Review of an antibody Fv against a bacterial HNH domain-containing protein

Target sequence: MQCGLCQREMENLTVHHLIPKQKDGAKGPKVDICSACHRQVHALFDNARLAQELNTVEKLQEEPQMKKFLAWVRKQKPDKRIKVNR

Starting Fv: VH: EVQLVQSGAEVKKPGSSVKVSCKASGGSFKVLAISWVRQAPGQGLEWMGGIRQLFDIINYAQKFQGRVTITADESTSTAYMELSSLRSEDTAVYYCARLVPPGTDGGSSWGQGTLVTVSS VL: NFMLTQPHSVSESPGKTVTISCTRSSGSIGKSYVYWYQQRPGSAPTTVIYRFDERPSGVPDRFSGSIDSSSNSASLTISGLKTEDEADYYCQSYDSSLKTIVFGGGTKLTVL

Predicted complex (target, then binder):
């Protein structure tokens, strides 16, 4: 299965609500991403910013800190545990 | 808003090649997933391949593997599709499109289409 | 890999409801999102449904999407049919194993 952010082929993916559930995002747009990407998104961005500014995959991929992380994580093996950066 | 503008119609002889361009504006070109889709007269949509420059990913439909080459030039925000060894059945309208890969926000943008006619 | 099968044509009267099916040949219909495109003659397609059942801005709420795991299919439902809904409709999904996009064969909707 392919991660919606880093595009690595993964055995398992998690669901990210592009509009967080705390901002009425439970029925909103979703993306399947690997656990490393999912943890990094929530390490970098609070729910208000996710809902208002980073509510699409492309906006997340364009964001400078996320873009740097994606370039790096794509070089990592899919089963490697990734430390998140704040 | 992402907009895609394609090169003009072409008439080609069998055995030659065609290269269609697709200029993107209104977004960050590097993160766009650009697909090429063709439609023969009176027929359905047929995906040929796609490119995501952010990750240097190019995928082709098996039917076109070996005849199609998809490239991109980030400096001009332009994607290209080249189809070689043209035959009459390659007569179609060729679209570039920002299609929805897994996990996108559901928006799509299509170029206006480029008619390629292959005839003697 | 899998195929998406649609009826070749459907027709219905203005004001009525039509449902266009999209059946996946192998693997679960829910494994990958299904998208629906409308194409009027001479025009590029436009999205009317994404992620199974969501509408882009500007698409009337009389367009709805659903999936059914028992028939392994997705459906586009158009209620309150208008003559401007007469178009070709395509479902689309993604084959994650081949990393390819799959279109259904298309359905011609005629509004009588």
């Amino acid at each position: 299965m392919q991660c919606g952010l880093c595009q690595r082929e993964m055995e398992n993916l998690t669901v990210h609500h592009l509009i967080p559930k705390q901002k009425d995002g439970a029925k909103g747009p979703k993306v399947d991403i690997c656990s490393a990407c999912h943890r990094q998104v929530h390490a970098l961005f609070d729910n208000a910013r996710l809902a208002q500014e980073l509510n699409t995959v492309e906006k997340l991929q364009e964001e400078p800190q996320m873009k740097k992380f994606l370039a790096w994580v794509r070089k990592q093996k899919p089963d490697k545990r990734i430390k998140v950066n704040r | 808003e992402v907009q895609l503008v394609q090169s003009g119609a072409e008439v080609k002889k069998p055995g030659s090649s065609v290269k269609v361009s697709c200029k993107a504006s209104g977004g960050s070109f590097k993160v766009l997933a650009i697909s090429w889709v063709r439609q023969a007269p009176g027929q359905g949509l047929e995906w040929m391949g796609g490119i995501r420059q952010l990750f240097d990913i190019i995928n082709y439909a098996q039917k076109f593997q070996g005849r199609v080459t998809i490239t991109a030039d980030e400096s001009t925000s332009t994607a290209y599709m080249e189809l070689s060894s043209l035959r009459s059945e390659d007569t179609a309208v060729y679209y570039c499109a920002r299609l929805v890969p897994p996990g996108t926000d559901g928006g799509s943008s299509w170029g206006q289409g480029t008619l390629v006619t292959v005839s003697s | 890999n899998f195929m998406l099968t649609q009826p070749h044509s459907v027709s219905e009267s203005p004001g009525k409801t039509v449902t266009i099916s999209c059946t996946r040949s192998s693997g679960s219909i829910g494994k990958s999102y299904v998208y629906w495109y409308q194409q009027r003659p001479g025009s590029a397609p436009t999205t009317v449904i994404y992620r199974f059942d969501e509408r882009p801005s500007g698409v009337p709420d009389r367009f709805s999407g659903s999936i059914d795991s028992s028939s392994n299919s997705a459906s586009l439902t158009i209620s309150g049919l208008k003559t401007e809904d007469e178009a070709d409709y395509y479902c689309q999904s993604y084959d994650s194993s081949l990393k390819t996009i799959v279109f259904g064969g298309g359905t011609k909707l005629t509004v009588l």

HC and LC mark the binder's heavy and light chains, and residues without either label belong to the target. Numbering runs sequentially along each chain and follows no antibody scheme. Nothing was measured: all structures and binding outcomes were computed predictions.

The site combined helices with neighbouring strands and loops. At the start, HC Val31 lay against helical Glu58, Gln61 and Glu62, HC Leu54 against Gln61 and Lys67, and HC Phe55 against Cys6, Gln7 and Arg74. HC Arg98 formed a salt bridge with Glu58. On the strands, LC Arg51 hydrogen-bonded to the Lys30 backbone and LC Tyr94 to Gln2. This design served as the first lead.

1. The model said HC T104L weakened the interface. HC Thr104, in CDR-H3, had only brushed Val57. The candidate could not be placed reliably, so contacts did not explain the loss.

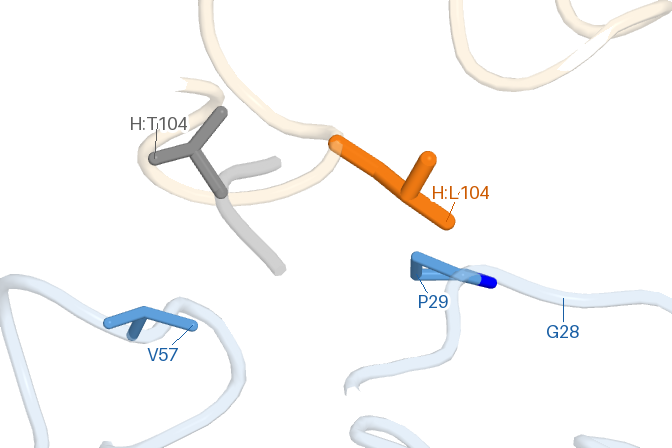
HC T104L overlaid on the earlier pose near Gly28, Pro29 and Val57, with the old side chain gray, the new one orange and target residues blue. Throughout, dashed lines are the polar contacts of just the one model drawn; the text follows the consensus of the predictions, so the two can differ.

2. Put simply, HC G103L was predicted to make the binder stick far less tightly. HC Gly103 had grazed Leu18, Lys30, Val31 and Val57. No dependable pose emerged, but a side chain may have crowded this spot or restricted the CDR-H3 backbone.

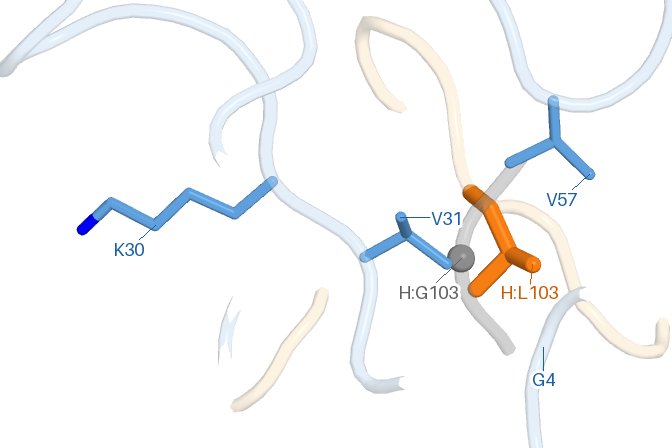
HC G103L with Gly4, Lys30, Val31 and Val57.

3. The HC F55Q candidate was expected to bind much more weakly than the current lead. In CDR-H2, HC Phe55 had rested against Cys6, Gln7 and Arg74, with a backbone hydrogen bond to Arg74. The new pose was uncertain; a flexible amide probably could not replace the ring's broad nonpolar face.

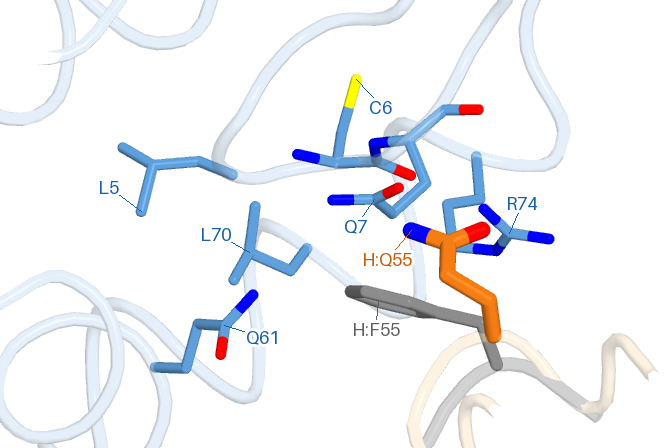
HC F55Q overlaid on the earlier pose among Cys6, Gln7, Leu70 and Arg74.

4. The computed effect of HC R52I on binding was a large reduction. HC Arg52, also in CDR-H2, had made only glancing contact with Gln7 and Gln61. A branched hydrocarbon may have suited these polar neighbours poorly, though there was no trustworthy pose to confirm it.

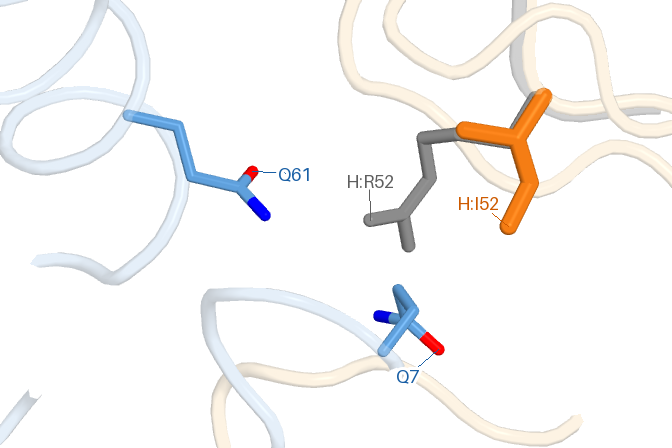
HC R52I beside Gln7 and Gln61.

5. HC G103Y yielded a binder predicted to grip far less firmly. Its placement was unresolved, as with leucine. Both aliphatic and aromatic replacements had now fared badly, suggesting that the loop's approach to Lys30 and Val31 depended on glycine's small size or flexibility.

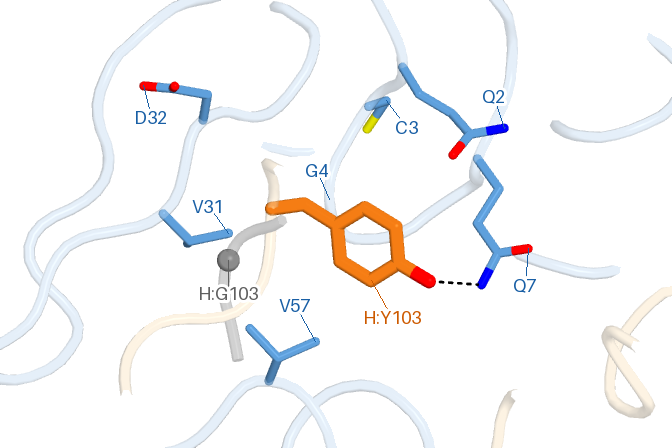
HC G103Y with Gln2, Gly4, Val31 and Val57.

6. The modelled affinity conferred by HC R52N exceeded that of the current lead. Where arginine had skimmed the surface, HC Asn52 hydrogen-bonded to Gln7, plausibly because a short amide fitted the gap. Elsewhere, LC Tyr33 and LC Phe52 settled against Met1 and LC Tyr94 against Gln2, while HC Leu54 lost its packing with Lys67. The swap was carried forward.

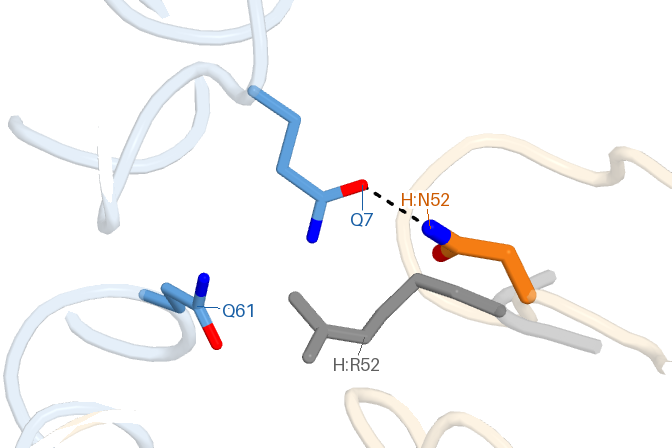
HC R52N beside Gln7 and Gln61.

7. According to the model, HC R98Y/T104I greatly weakened the interface. In the current lead, HC Arg98 paired with Glu58, while HC Thr104 lay against Lys30 and bonded to its backbone through both main chain and hydroxyl. The swaps removed a charge and that hydroxyl from CDR-H3 together and left no reliable pose, so neither could be blamed alone.

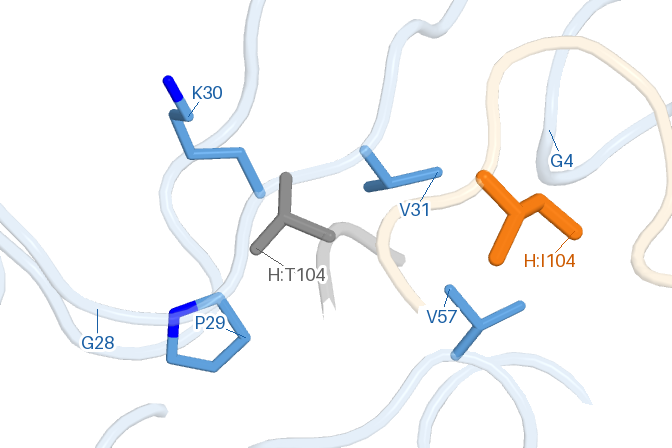
HC T104I overlaid on the earlier pose near Pro29, Lys30 and Val31.

8. In short, HC N52G made the binder stick far less tightly in the prediction. Although the geometry was unsettled, glycine had no side chain to offer Gln7. Together with the arginine and isoleucine results, this pointed to a need for a compact hydrogen-bonding group.

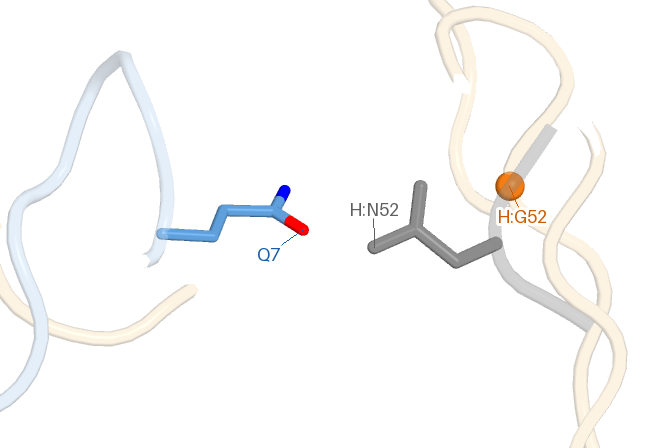
HC N52G beside Gln7.

9. HC F55W/T104W was expected to bind much more weakly than the current lead. HC Phe55 had nestled among Cys6, Gln7, Leu70 and Arg74, and HC Thr104 had held the Lys30 backbone. Either bulky indole could have disturbed the fit, and the candidate gave no credible pose to distinguish them.

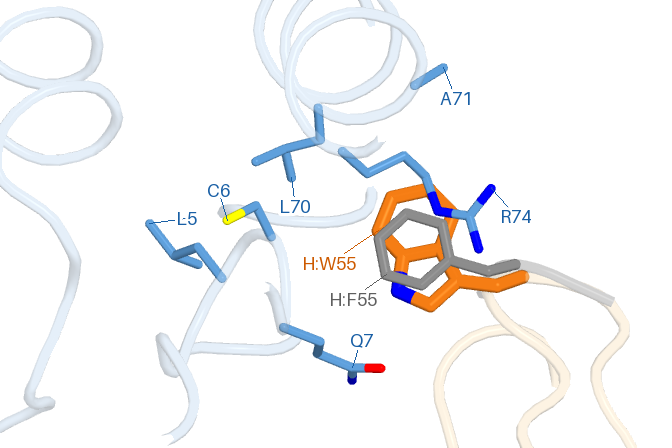
HC F55W among Cys6, Gln7, Leu70, Ala71 and Arg74.

10. The predicted effect of HC I57E on binding was an improvement. HC Ile57, in CDR-H2, had scarcely reached Arg74, whereas glutamate lay against it and formed a salt bridge. That pairing apparently outweighed any repulsion from LC Lys99, which now also sat near Arg74. The swap joined HC R52N in the current lead.

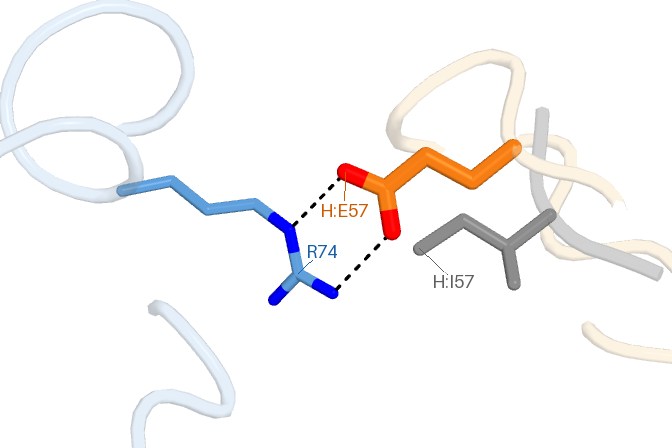
HC I57E beside Arg74.

11. HC L54Q/LC R51S yielded a binder modelled to grip less firmly. HC Gln54 kept leucine's packing with Gln61 and added hydrogen bonds to Gln7 and Gln61. In CDR-L2, LC Ser51 gave up arginine's faint contacts with Lys30, Val31 and Asp32. Burying an amide or removing a positive charge near Asp32 may have been costly, but neither swap was tested alone.

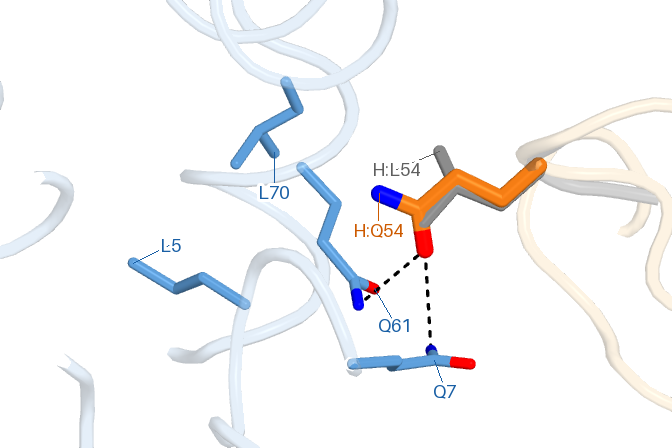
HC L54Q with Leu5, Gln7, Gln61 and Leu70.

12. The computed affinity of HC K30S/V100F surpassed that of the current lead. Neither original residue had touched the target consistently. HC Ser30, in CDR-H1, now brushed Glu62 and Lys67, and HC Phe100, in CDR-H3, pressed against Gln2 and Gln7, while the HC Arg98 salt bridge to Glu58 disappeared. The ring may have filled unused space, although credit could not be divided between the swaps. Both were kept.

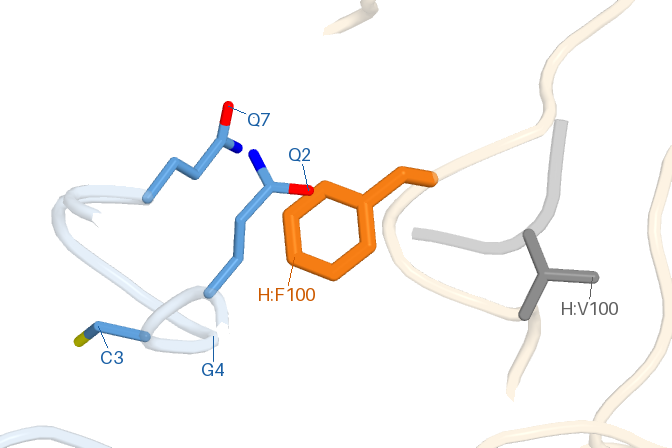
HC V100F with Gln2, Cys3, Gly4 and Gln7.

13. The model said HC E57T/LC F52H weakened the interface sharply. HC Thr57 lost the salt bridge and only grazed Arg74, while LC His52 hardly met Met1, where phenylalanine had packed. Either loss could have mattered. New contact between HC Thr104 and Pro29, and the separation of LC Lys99 from Arg74, evidently did not compensate.

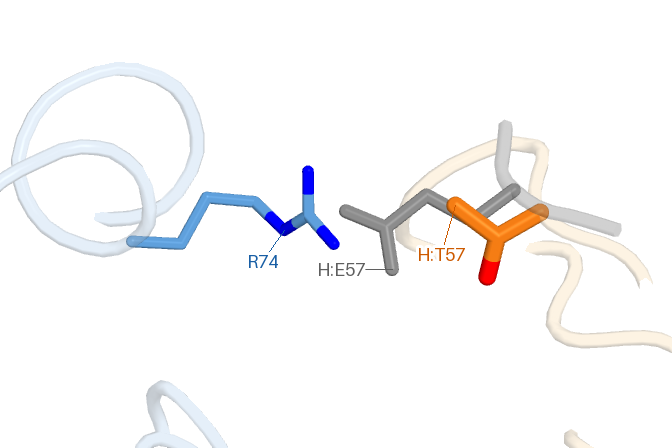
HC E57T beside Arg74.

14. Put simply, HC L54S was predicted to make the binder stick much less tightly. Leucine had spanned Gln61 and Lys67, but serine only just reached Gln61. The HC Arg98 salt bridge returned without rescuing the candidate, suggesting that nonpolar coverage of these long helical side chains mattered more.

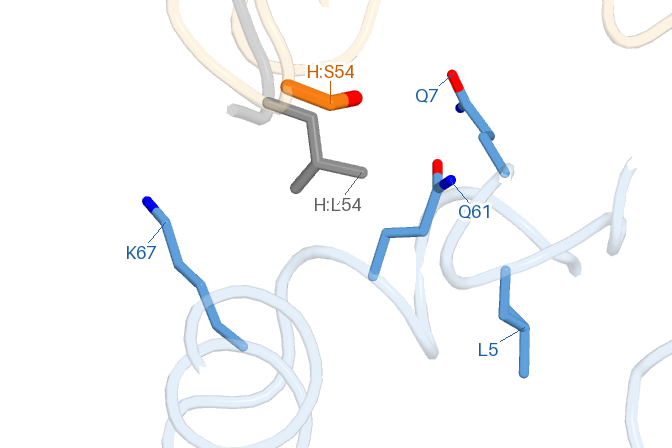
HC L54S with Leu5, Gln7, Gln61 and Lys67.

15. HC F55W alone was expected to bind far more weakly than the current lead. Tryptophan retained packing with Cys6, Leu70 and Arg74, added Ala71, exchanged Gln7 packing for a hydrogen bond and also bonded to the Cys6 backbone. Elsewhere, HC Ser30, HC Arg98 and LC Arg51 gained polar contacts, while LC Ser32 lost its bond to Glu9. These contacts did not explain so large a drop, though the bigger ring may have strained the fit.

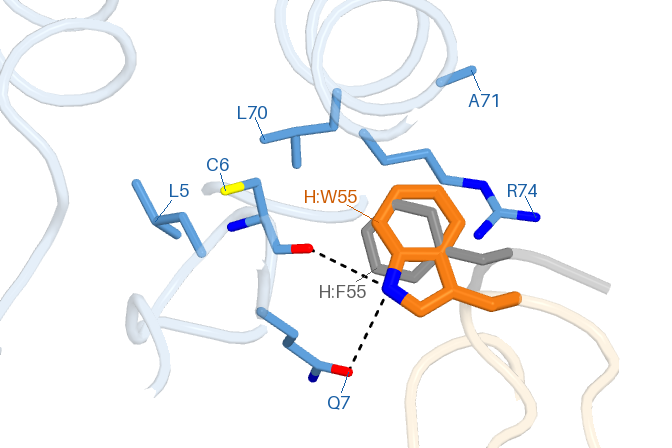
HC F55W with Leu5, Cys6, Gln7, Leu70, Ala71 and Arg74.

16. The modelled effect of HC S108T on binding was roughly neutral. Neither side chain at this CDR-H3 position engaged the target steadily. HC Arg98 regained Glu58 and LC Lys31 met Glu9 with no clear benefit, and the swap was not retained.

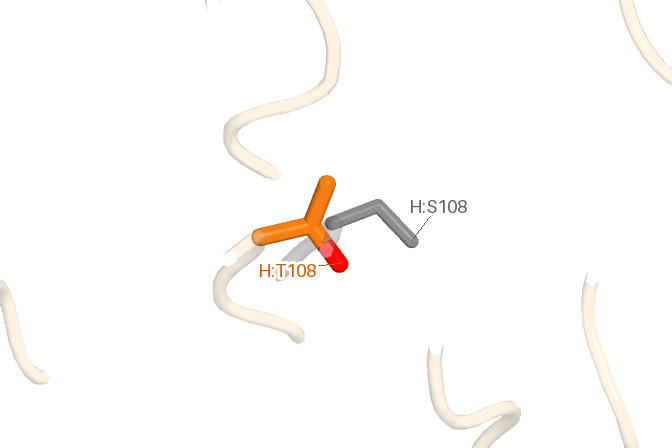
HC S108T, with no target residue near enough to draw.

17. HC V31A yielded a binder predicted to grip less firmly. Valine had seated CDR-H1 against Glu58, Gln61 and Glu62, which alanine merely skimmed. The lost packing probably outweighed new contacts from HC Ser28 to Glu58 and from HC Ser30 to Glu62.

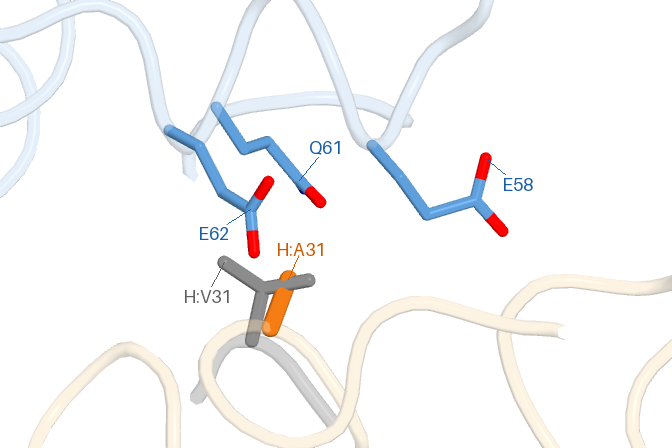
HC V31A with Glu58, Gln61 and Glu62.

The best design overall was candidate 12, carrying HC K30S/R52N/I57E/V100F. It was predicted to bind far better than the starting Fv, with moderate confidence in its modelled interface.

Final Fv: VH: EVQLVQSGAEVKKPGSSVKVSCKASGGSFSVLAISWVRQAPGQGLEWMGGINQLFDEINYAQKFQGRVTITADESTSTAYMELSSLRSEDTAVYYCARLFPPGTDGGSSWGQGTLVTVSS VL: NFMLTQPHSVSESPGKTVTISCTRSSGSIGKSYVYWYQQRPGSAPTTVIYRFDERPSGVPDRFSGSIDSSSNSASLTISGLKTEDEADYYCQSYDSSLKTIVFGGGTKLTVL

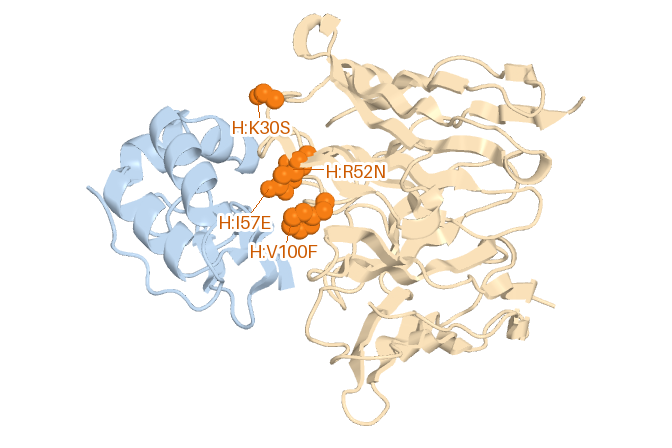
The final complex, with the target pale blue, the binder pale orange and side chains changed from the start as orange spheres.

The predictions favored a closely fitted CDR-H2: a short amide at HC 52 for Gln7, leucine at HC 54 for Gln61 and Lys67, phenylalanine at HC 55 for the patch around Cys6 and Leu70, and an acid at HC 57 for Arg74. They also favored valine's bulk at HC 31, and HC Phe100 against Gln2 and Gln7, though the latter was tested only alongside HC Ser30. The light chain covered the strands, with LC Tyr33 and LC Phe52 on Met1, LC Tyr94 on Gln2, LC Ser32 bonded to Glu9 and LC Arg51 paired with Asp32, but none of these contributions was isolated. Like charges remained close, and untested, between LC Glu54 and Asp32 and between LC Lys99 and Arg74.

The predictions argued against bulky replacements for HC Gly103 or HC Thr104, shrinking HC Val31 or HC Leu54, isoleucine or glycine at HC 52, and glutamine or tryptophan at HC 55. Extra hydrogen bonds alone were a poor guide, and the favored side chains matched their patch of target in size as well as chemistry.